Computed binder candidates for the aromatic face of UPF0102 protein KHX55_00645

The most distinctive residue of this site was a tryptophan, the only one in the target, UPF0102 protein KHX55_00645 from Pseudomonadota. It sat on a helix crowded with phenylalanines and dotted with lysines. The binder was a 74-residue minibinder. Structures and binding outcomes alike were computed, not measured, and only experiments could confirm them.

Target sequence: MNNYHAGHFAEKIARWFLFFKGYRLIAQNYITGRGTNAGEVDLIVCRGKTLVFVEVKKRSSPERAAYAVLPAQQRRIRRAAEVFLAKHPQFKDYNIRFDAFLVCFPCRFLHLISVF
Starting binder sequence: EDIYDRLFNIFGKYIIKVLKKFFKKEKLKEIAKDLFSAFKKIFKENGIKISEEREKISEEDFFEFVEAIYDELQ

Co-folded model of the target and the binder:
Amino acid sequence: MNNYHAGHFAEKIARWFLFFKGYRLIAQNYITGRGTNAGEVDLIVCRGKTLVFVEVKKRSSPERAAYAVLPAQQRRIRRAAEVFLAKHPQFKDYNIRFDAFLVCFPCRFLHLISVF
Amino acid sequence: EDIYDRLFNIFGKYIIKVLKKFFKKEKLKEIAKDLFSAFKKIFKENGIKISEEREKISEEDFFEFVEAIYDELQ
């Protein structure tokens, strides 16, 4: 399976898992800007008064190192959050959270809360 | 891990076991409906409720979820 199809698979898993846990999908594959100022996040969801930016990771192993969101990717996600919040002031009073969702098919699906 | 994570992973393994059996893809929608019913029953038995509104939406997402797993197993 190529990486493009793997990304879509993992995002479908994450969307369903998060929806079942009570999260509402706000945006998917949110991309803004270009170059070094580009922002990117896989899922934006909310539950209650918490808005969550979720990075979806597909890995071959459920080891702790597979959970890491690299600093470069963290910067892109935070940039996406900054732009999104500027454009959607209805969320200004929400708690902001950054999660990861790990898919290690077929053995593990794991929602990691507040990981950066 | 919370109870949602644990139950979801247990049910995911069950879905994979069911979908590894030989069958025509055209039956996938029926199988997904049966799996969704089993999923709701297991969560209800563990004290977890799903609202009626969320149940309607998650049926569509659940079929997409099952289809994604089926395609990944091919």

That tryptophan was target W16. Around it lay target F9, K12, I13, F17, F19, F20 and K21, with F105, P106 and F109 on a neighboring stretch. The starting binder met them with three helices. Helix 1 placed F8 on W16, F17 and F109; helix 2 placed F39 on W16 and F20; helix 3 placed F62 and F65 on W16. At the rim, binder D2 and D5 formed salt bridges with target K21. This design was the first baseline.

The first candidate carried F62Y + A68P, both on helix 3. Its predicted binding was weakened relative to the baseline, which stayed in place. F62 had packed on target W16 and A68 on target F9 and K12, but the model gave no dependable placement for the edited binder, so its new contacts could not be read. Proline fits poorly within a helix, which may have contributed; the pair was not separated.

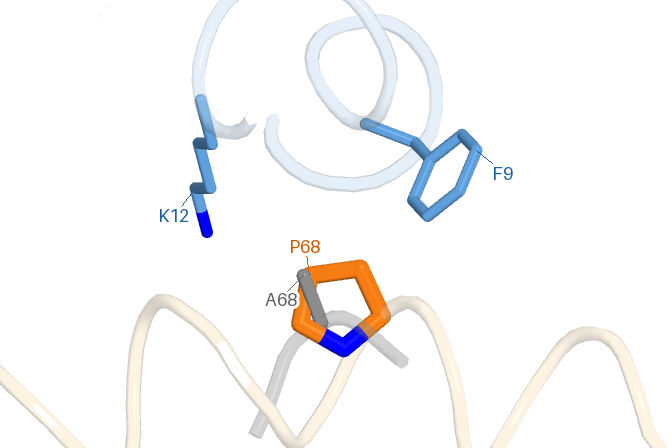
Close-up of A68P, with the old side chain in gray, the new one in orange and target F9 and K12 in blue. Here and below, any dashes link polar atoms that lie close in one sampled model; the text goes by what most predictions agree on, which may be fewer bonds.

The next candidate was G12F + N46L, on helices 1 and 2. The likely effect was stronger predicted binding, and it became the baseline. G12 had only grazed target F109; F12 packed on target I13, F105 and F109. Position 46 had no steady contact before or after. The binder shifted, losing the D2 salt bridge with K21 and N9's contacts with F109, while F11 gained packing on F20. The large aromatic ring probably helped by covering surface that glycine could not.

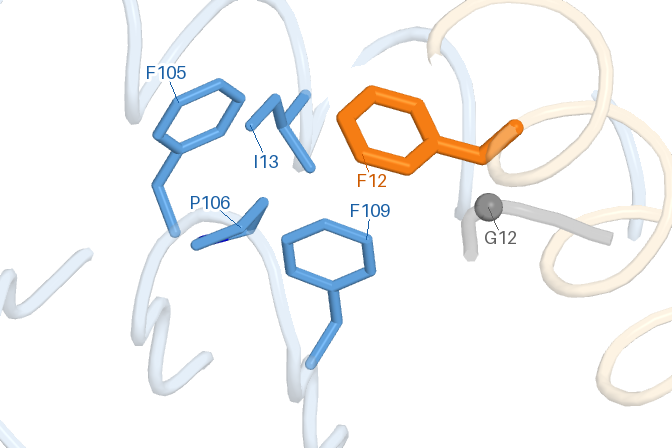
Close-up of G12F beside target I13, F105, P106 and F109.

F8W + F12M + F62V came next, two edits on helix 1 and one on helix 3. With them in place, the binder's predicted affinity was about preserved, and the baseline stood. W8 kept F8's packing on target I13, W16, F17 and F20 but lost F109. M12 kept only F109, and V62 had little hold on W16. The contacts did not explain why these losses cost so little.

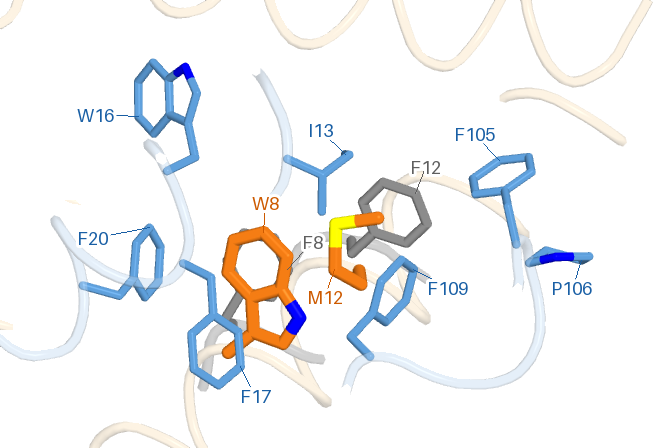
Close-up of F8W and F12M with target I13, W16, F17, F20, F105, P106 and F109.

A candidate with F39V + I69A trimmed one side chain on helix 2 and one on helix 3. Predicted binding was far weaker relative to the baseline, which was kept. F39 had packed on target F20 and I69 on target F9; no trustworthy arrangement emerged for the edited binder. Both replacements were smaller and could cover less greasy surface, a plausible reason for the drop, though the two were never tested apart.

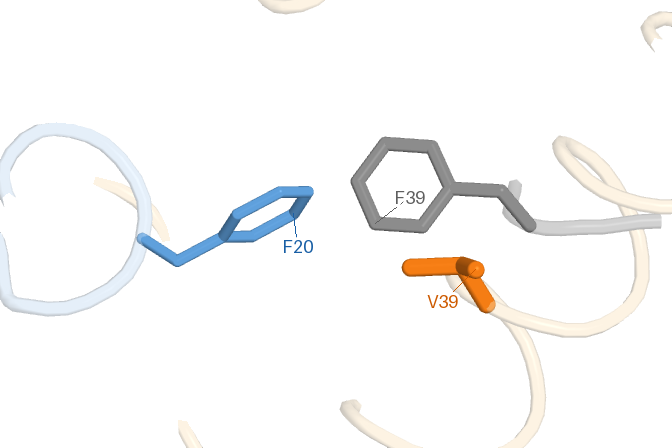
Close-up of F39V beside target F20.

R54K + E64Y + F65S altered three positions on helix 3. The likely effect was much weaker predicted binding, so the baseline did not change. R54 had packed on target F19, E64 had only brushed K12, and F65 had packed on K12, I13 and W16. The modelled complex was too uncertain to show what replaced them. Serine is small and polar, so losing the ring at 65 may have hurt, but the other edits could have contributed.

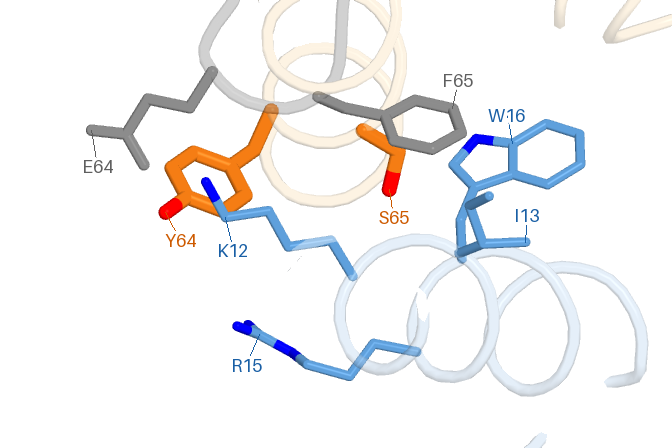
Close-up of E64Y and F65S with target K12, I13, R15 and W16.

D5S + F65Y + D71Y combined one edit on helix 1 with two on helix 3. With these edits, predicted affinity slipped, and the baseline was retained. S5 still packed on target F17 but lost both packing and the salt bridge with K21. Y65 kept I13 and W16 but lost K12, and F8 lost I13. Y71 gained packing on target H5, which may not have made up for the losses. No single edit could be blamed.

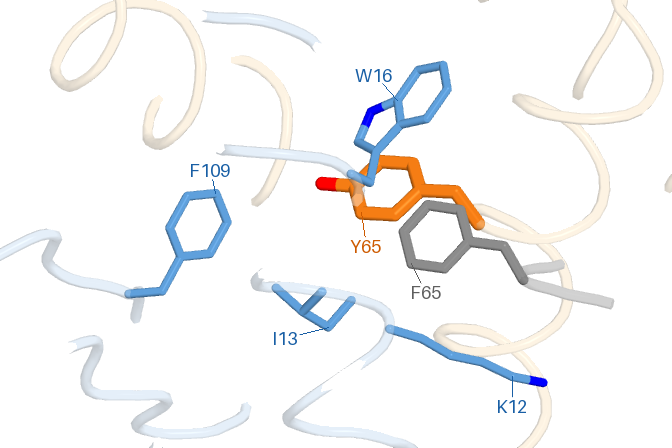
Close-up of F65Y with target K12, I13, W16 and F109.

The candidate F8L + I57V + F62I + F65Q changed helix 1 once and helix 3 three times. Its predicted binding was greatly weakened relative to the baseline, which remained. F8 had packed on target I13, W16, F17, F20 and F109; I57 on W16 and F19; F62 on W16; and F65 on K12, I13 and W16. The replacements had no reliable modelled position. Three aromatic rings were removed at once, which probably cost packing, but their separate shares stayed unknown.

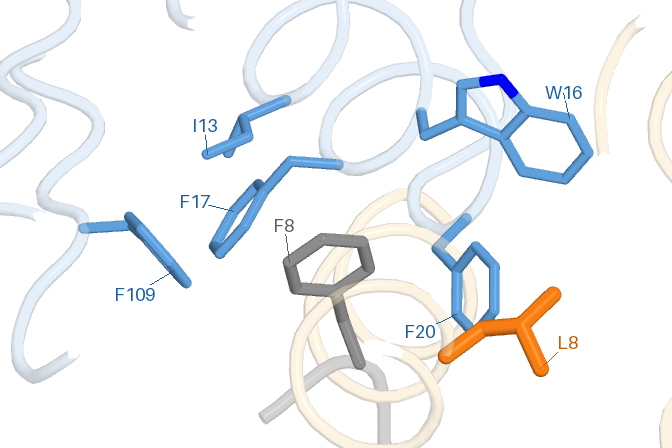
F8L laid onto the earlier design's pose, with target I13, W16, F17, F20 and F109.

D5Q + F12W + I57M + I69Y spread four edits across helices 1 and 3. The likely effect was much weaker predicted binding, and the baseline was unchanged. D5 had packed on target F17 and K21 and paired with K21's charge; F12 had packed on I13, F105 and F109; I57 on W16 and F19; I69 on F9. With no settled pose, the new contacts were unknown. The bulkier side chains at 12 and 69 may not have fitted, though nothing here isolated them.

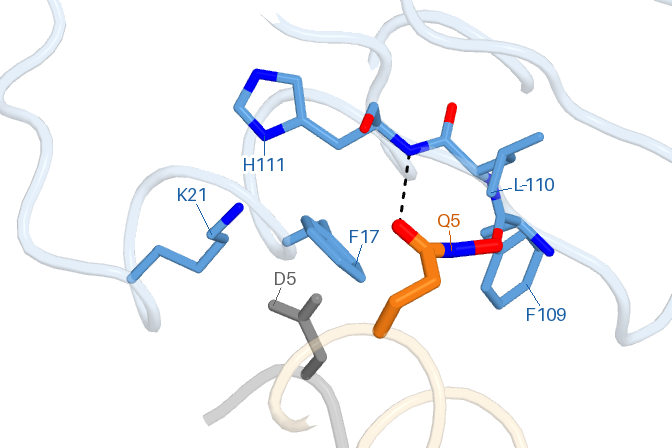
Close-up of D5Q with target F17, K21, F109, L110 and H111.

F8K + F12Y + E72L changed two helix 1 positions and one near the end of helix 3. Where these edits were made, predicted affinity fell sharply, and the baseline held. F8 and F12 had covered much of the target's aromatic patch, while E72 had packed on target F9 and F105 and formed a salt bridge with K58. The model could not place the edited binder convincingly. K8 put a charge where a greasy ring had been, a likely but unproven contributor.

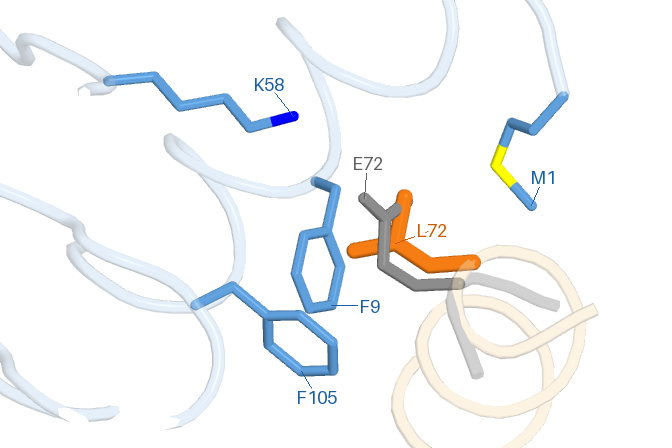
E72L laid onto the earlier design's pose, with target M1, F9, K58 and F105.

D5Q was then made alone, on helix 1. Its predicted binding was about unchanged relative to the baseline, which was not replaced. Q5 kept its packing on target F17 but lost K21, including the salt bridge. Elsewhere, binder E64 gained a salt bridge with target K12, which may have offset that loss. D5Q by itself therefore did not account for the steep fall of the earlier four-edit candidate.

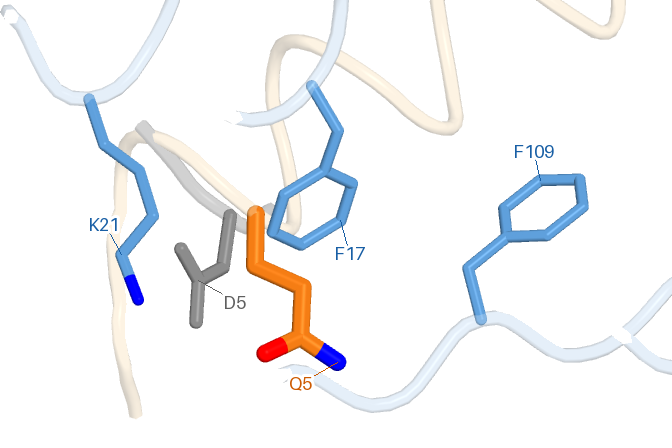
Close-up of D5Q, made alone, with target F17, K21 and F109.

E64D was another single edit, on helix 3. The likely effect was predicted binding neither clearly stronger nor weaker, so the baseline stayed. E64 had only skimmed target K12, and D64 did the same. Aspartate is shorter but carries the same negative charge, and a position with so little contact probably had little to lose.

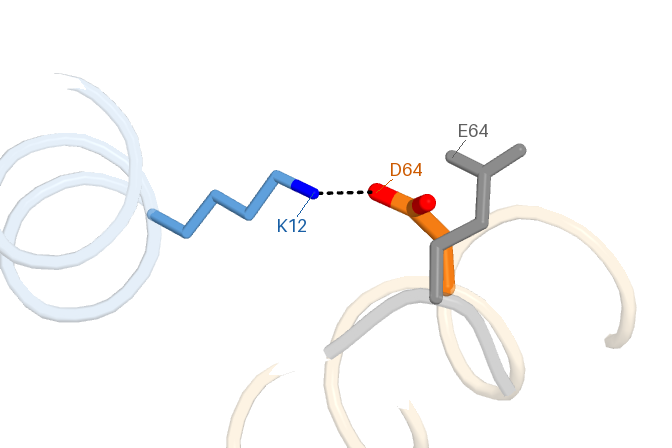
Close-up of E64D beside target K12.

D5E returned to helix 1. With this edit, the binder's predicted affinity climbed, and it became the new baseline. D5 had packed on target F17 and K21 and formed a salt bridge with K21; E5 did exactly the same. Glutamate is slightly longer with the same charge, but the listed contacts did not explain the gain.

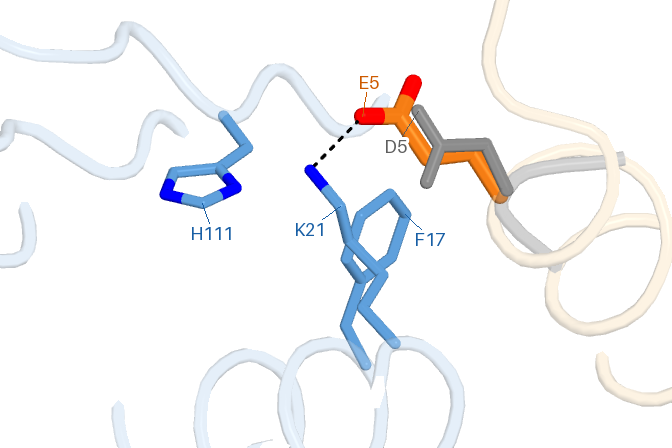
Close-up of D5E with target F17, K21 and H111.

D71K reversed a charge near the end of helix 3. Its predicted binding was about unchanged relative to the baseline, which was kept. D71 had scarcely reached target H5, and K71 made no steady contact. On helix 1, I16 lost its packing on target F105. Position 71 probably lay too near the margin for its charge to matter much.

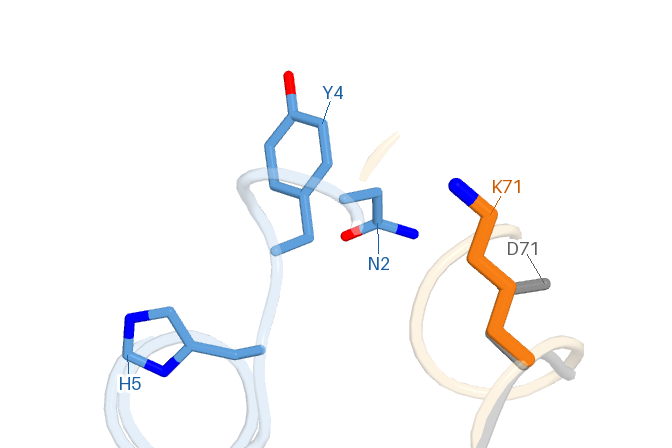
Close-up of D71K with target N2, Y4 and H5.

F8W + N9K + F39V + F65Y altered all three helices. The likely effect was much weaker predicted binding, and the baseline was left alone. F8 and F65 had packed around target I13 and W16, F39 on W16, F19 and F20, and N9 had lightly met F17 and F109. No firm picture of the edited interface resulted. Valine at 39 offers less surface than phenylalanine and had also been present in an earlier steep loss, making it a suspect, not a proven cause.

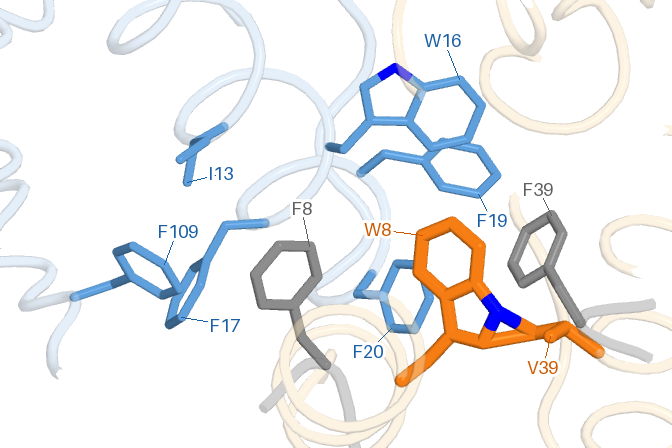
F8W and F39V laid onto the earlier design's pose, with target I13, W16, F17, F19, F20 and F109.

E5D + K13R + I48F came next: two edits on helix 1 and one in the loop after helix 2. Where they were made, predicted affinity slipped, and the baseline held. D5 kept target F17 and the K21 salt bridge but lost packing on K21. R13's side chain gained a hydrogen bond to the backbone of target C107, while F48, like I48, touched nothing steadily. Y4 lost F20, and E55 and D61 lost salt bridges with target R15. The contacts did not single out a cause.

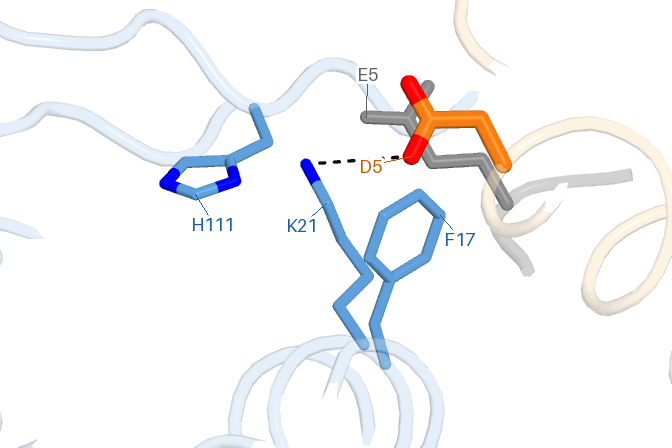
Close-up of E5D with target F17, K21 and H111.

Y4A + E5D + K13R + F43K made three edits on helix 1 and one on helix 2. Predicted binding was improved relative to the baseline, and this candidate replaced it. A4 kept target F20 but lost K21; D5 kept all of E5's contacts. R13 again bonded to the backbone of C107. K43 still packed on F20, and its side chain added a hydrogen bond to the backbone of F19, something phenylalanine's could not do. N9 gained a similar bond to F109, and I42 and L46 gained F20, despite the loss of both R15 salt bridges. The gain belonged to the set.

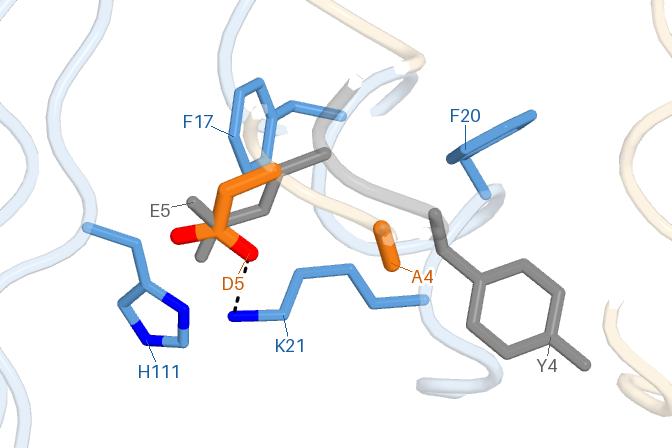
Close-up of Y4A and E5D with target F17, F20, K21 and H111.

I48F + D61E + A68D changed the loop after helix 2 and two helix 3 positions. The likely effect was stronger predicted binding, and the set was carried forward. I48 had packed on target F20 and K21; F48 packed on K21 and G22. E61 kept D61's packing on W16. D68 kept F9 and exchanged A68's packing on K12 for a salt bridge. That pairing of opposite charges may have helped, although A4, E55 and I57 each lost a contact and the edits were not separated.

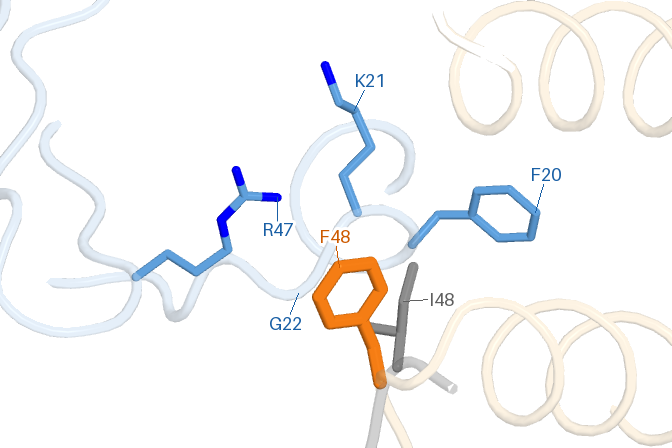
Close-up of I48F with target F20, K21, G22 and R47.

F8Y + F36E + E61I + L73W touched all three helices. With these edits, predicted affinity dropped steeply, and the baseline stayed. F8 had packed on target W16, F17, F20 and F109, E61 on W16, and L73 on F105; F36 had barely met W16. The model found no convincing pose for the replacements. E36 brought a negative charge close to an aromatic surface, one possible problem among four.

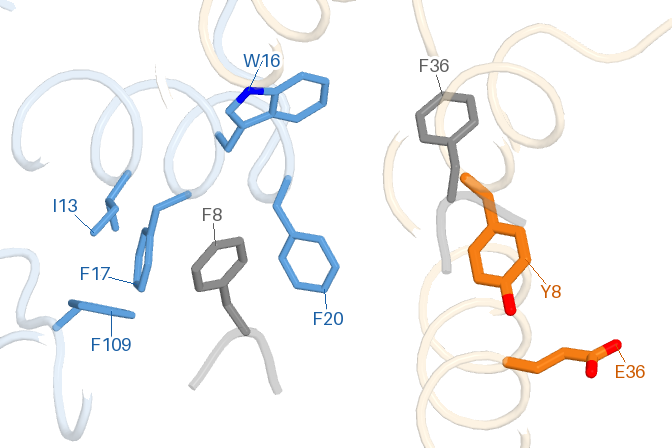
F8Y and F36E laid onto the earlier design's pose, with target I13, W16, F17, F20 and F109.

The best design was therefore the one carrying I48F + D61E + A68D on top of the earlier gains. It was predicted to bind far better than the starting binder, from which it differed by Y4A, G12F, K13R, F43K, N46L, I48F, D61E and A68D.

Final binder sequence: EDIADRLFNIFFRYIIKVLKKFFKKEKLKEIAKDLFSAFKKIKKELGFKISEEREKISEEEFFEFVEDIYDELQ

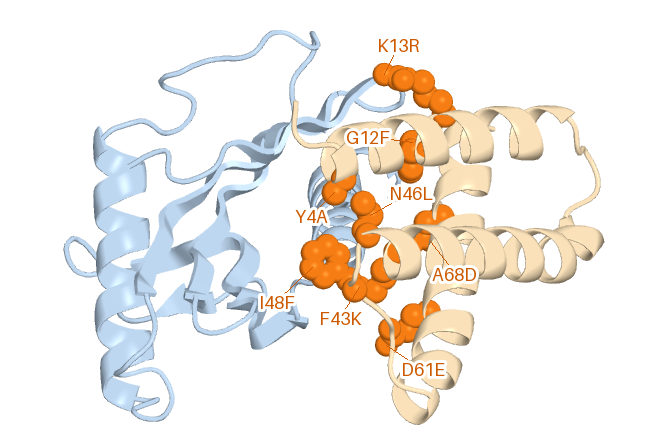
The whole final complex, with the target in pale blue, the binder in pale orange and the side chains that differ from the start as orange spheres.

Taken together, the predictions favored a binder that covers the target's aromatic helix with broad, greasy side chains and meets its lysines with acids. Binder F8, F39, F62 and F65 carried the packing around target W16. Phenylalanine remained at all four. Tryptophan at 8 and valine at 62 were tolerated together in one set, so neither position was strictly fixed. Valine at 39, and serine, glutamine or tyrosine at 65, appeared only in losing sets, so they are best avoided, with the caution that none was tested alone.

At position 12, phenylalanine was favored over glycine in a paired edit; methionine was tolerated in one set, while tryptophan and tyrosine appeared only in steep losses. Near target F9, isoleucine at 69 was retained, and both alanine and tyrosine there accompanied large losses.

Around the rim, an acid at 5 suited target K21, although glutamine alone was about neutral, and the choice between aspartate and glutamate depended on the surrounding edits. An acid at 68 suited target K12, whereas proline there belonged to a losing pair. Side chains able to hydrogen-bond to the target's backbone, such as N9, R13 and K43, accompanied the better designs, but R13 also appeared in a weaker one. Positions 64 and 71 mattered little when edited conservatively or at the margin, as E64D and D71K showed. The predictions advise against stripping several aromatic contacts at once or placing a charge in the middle of the greasy patch.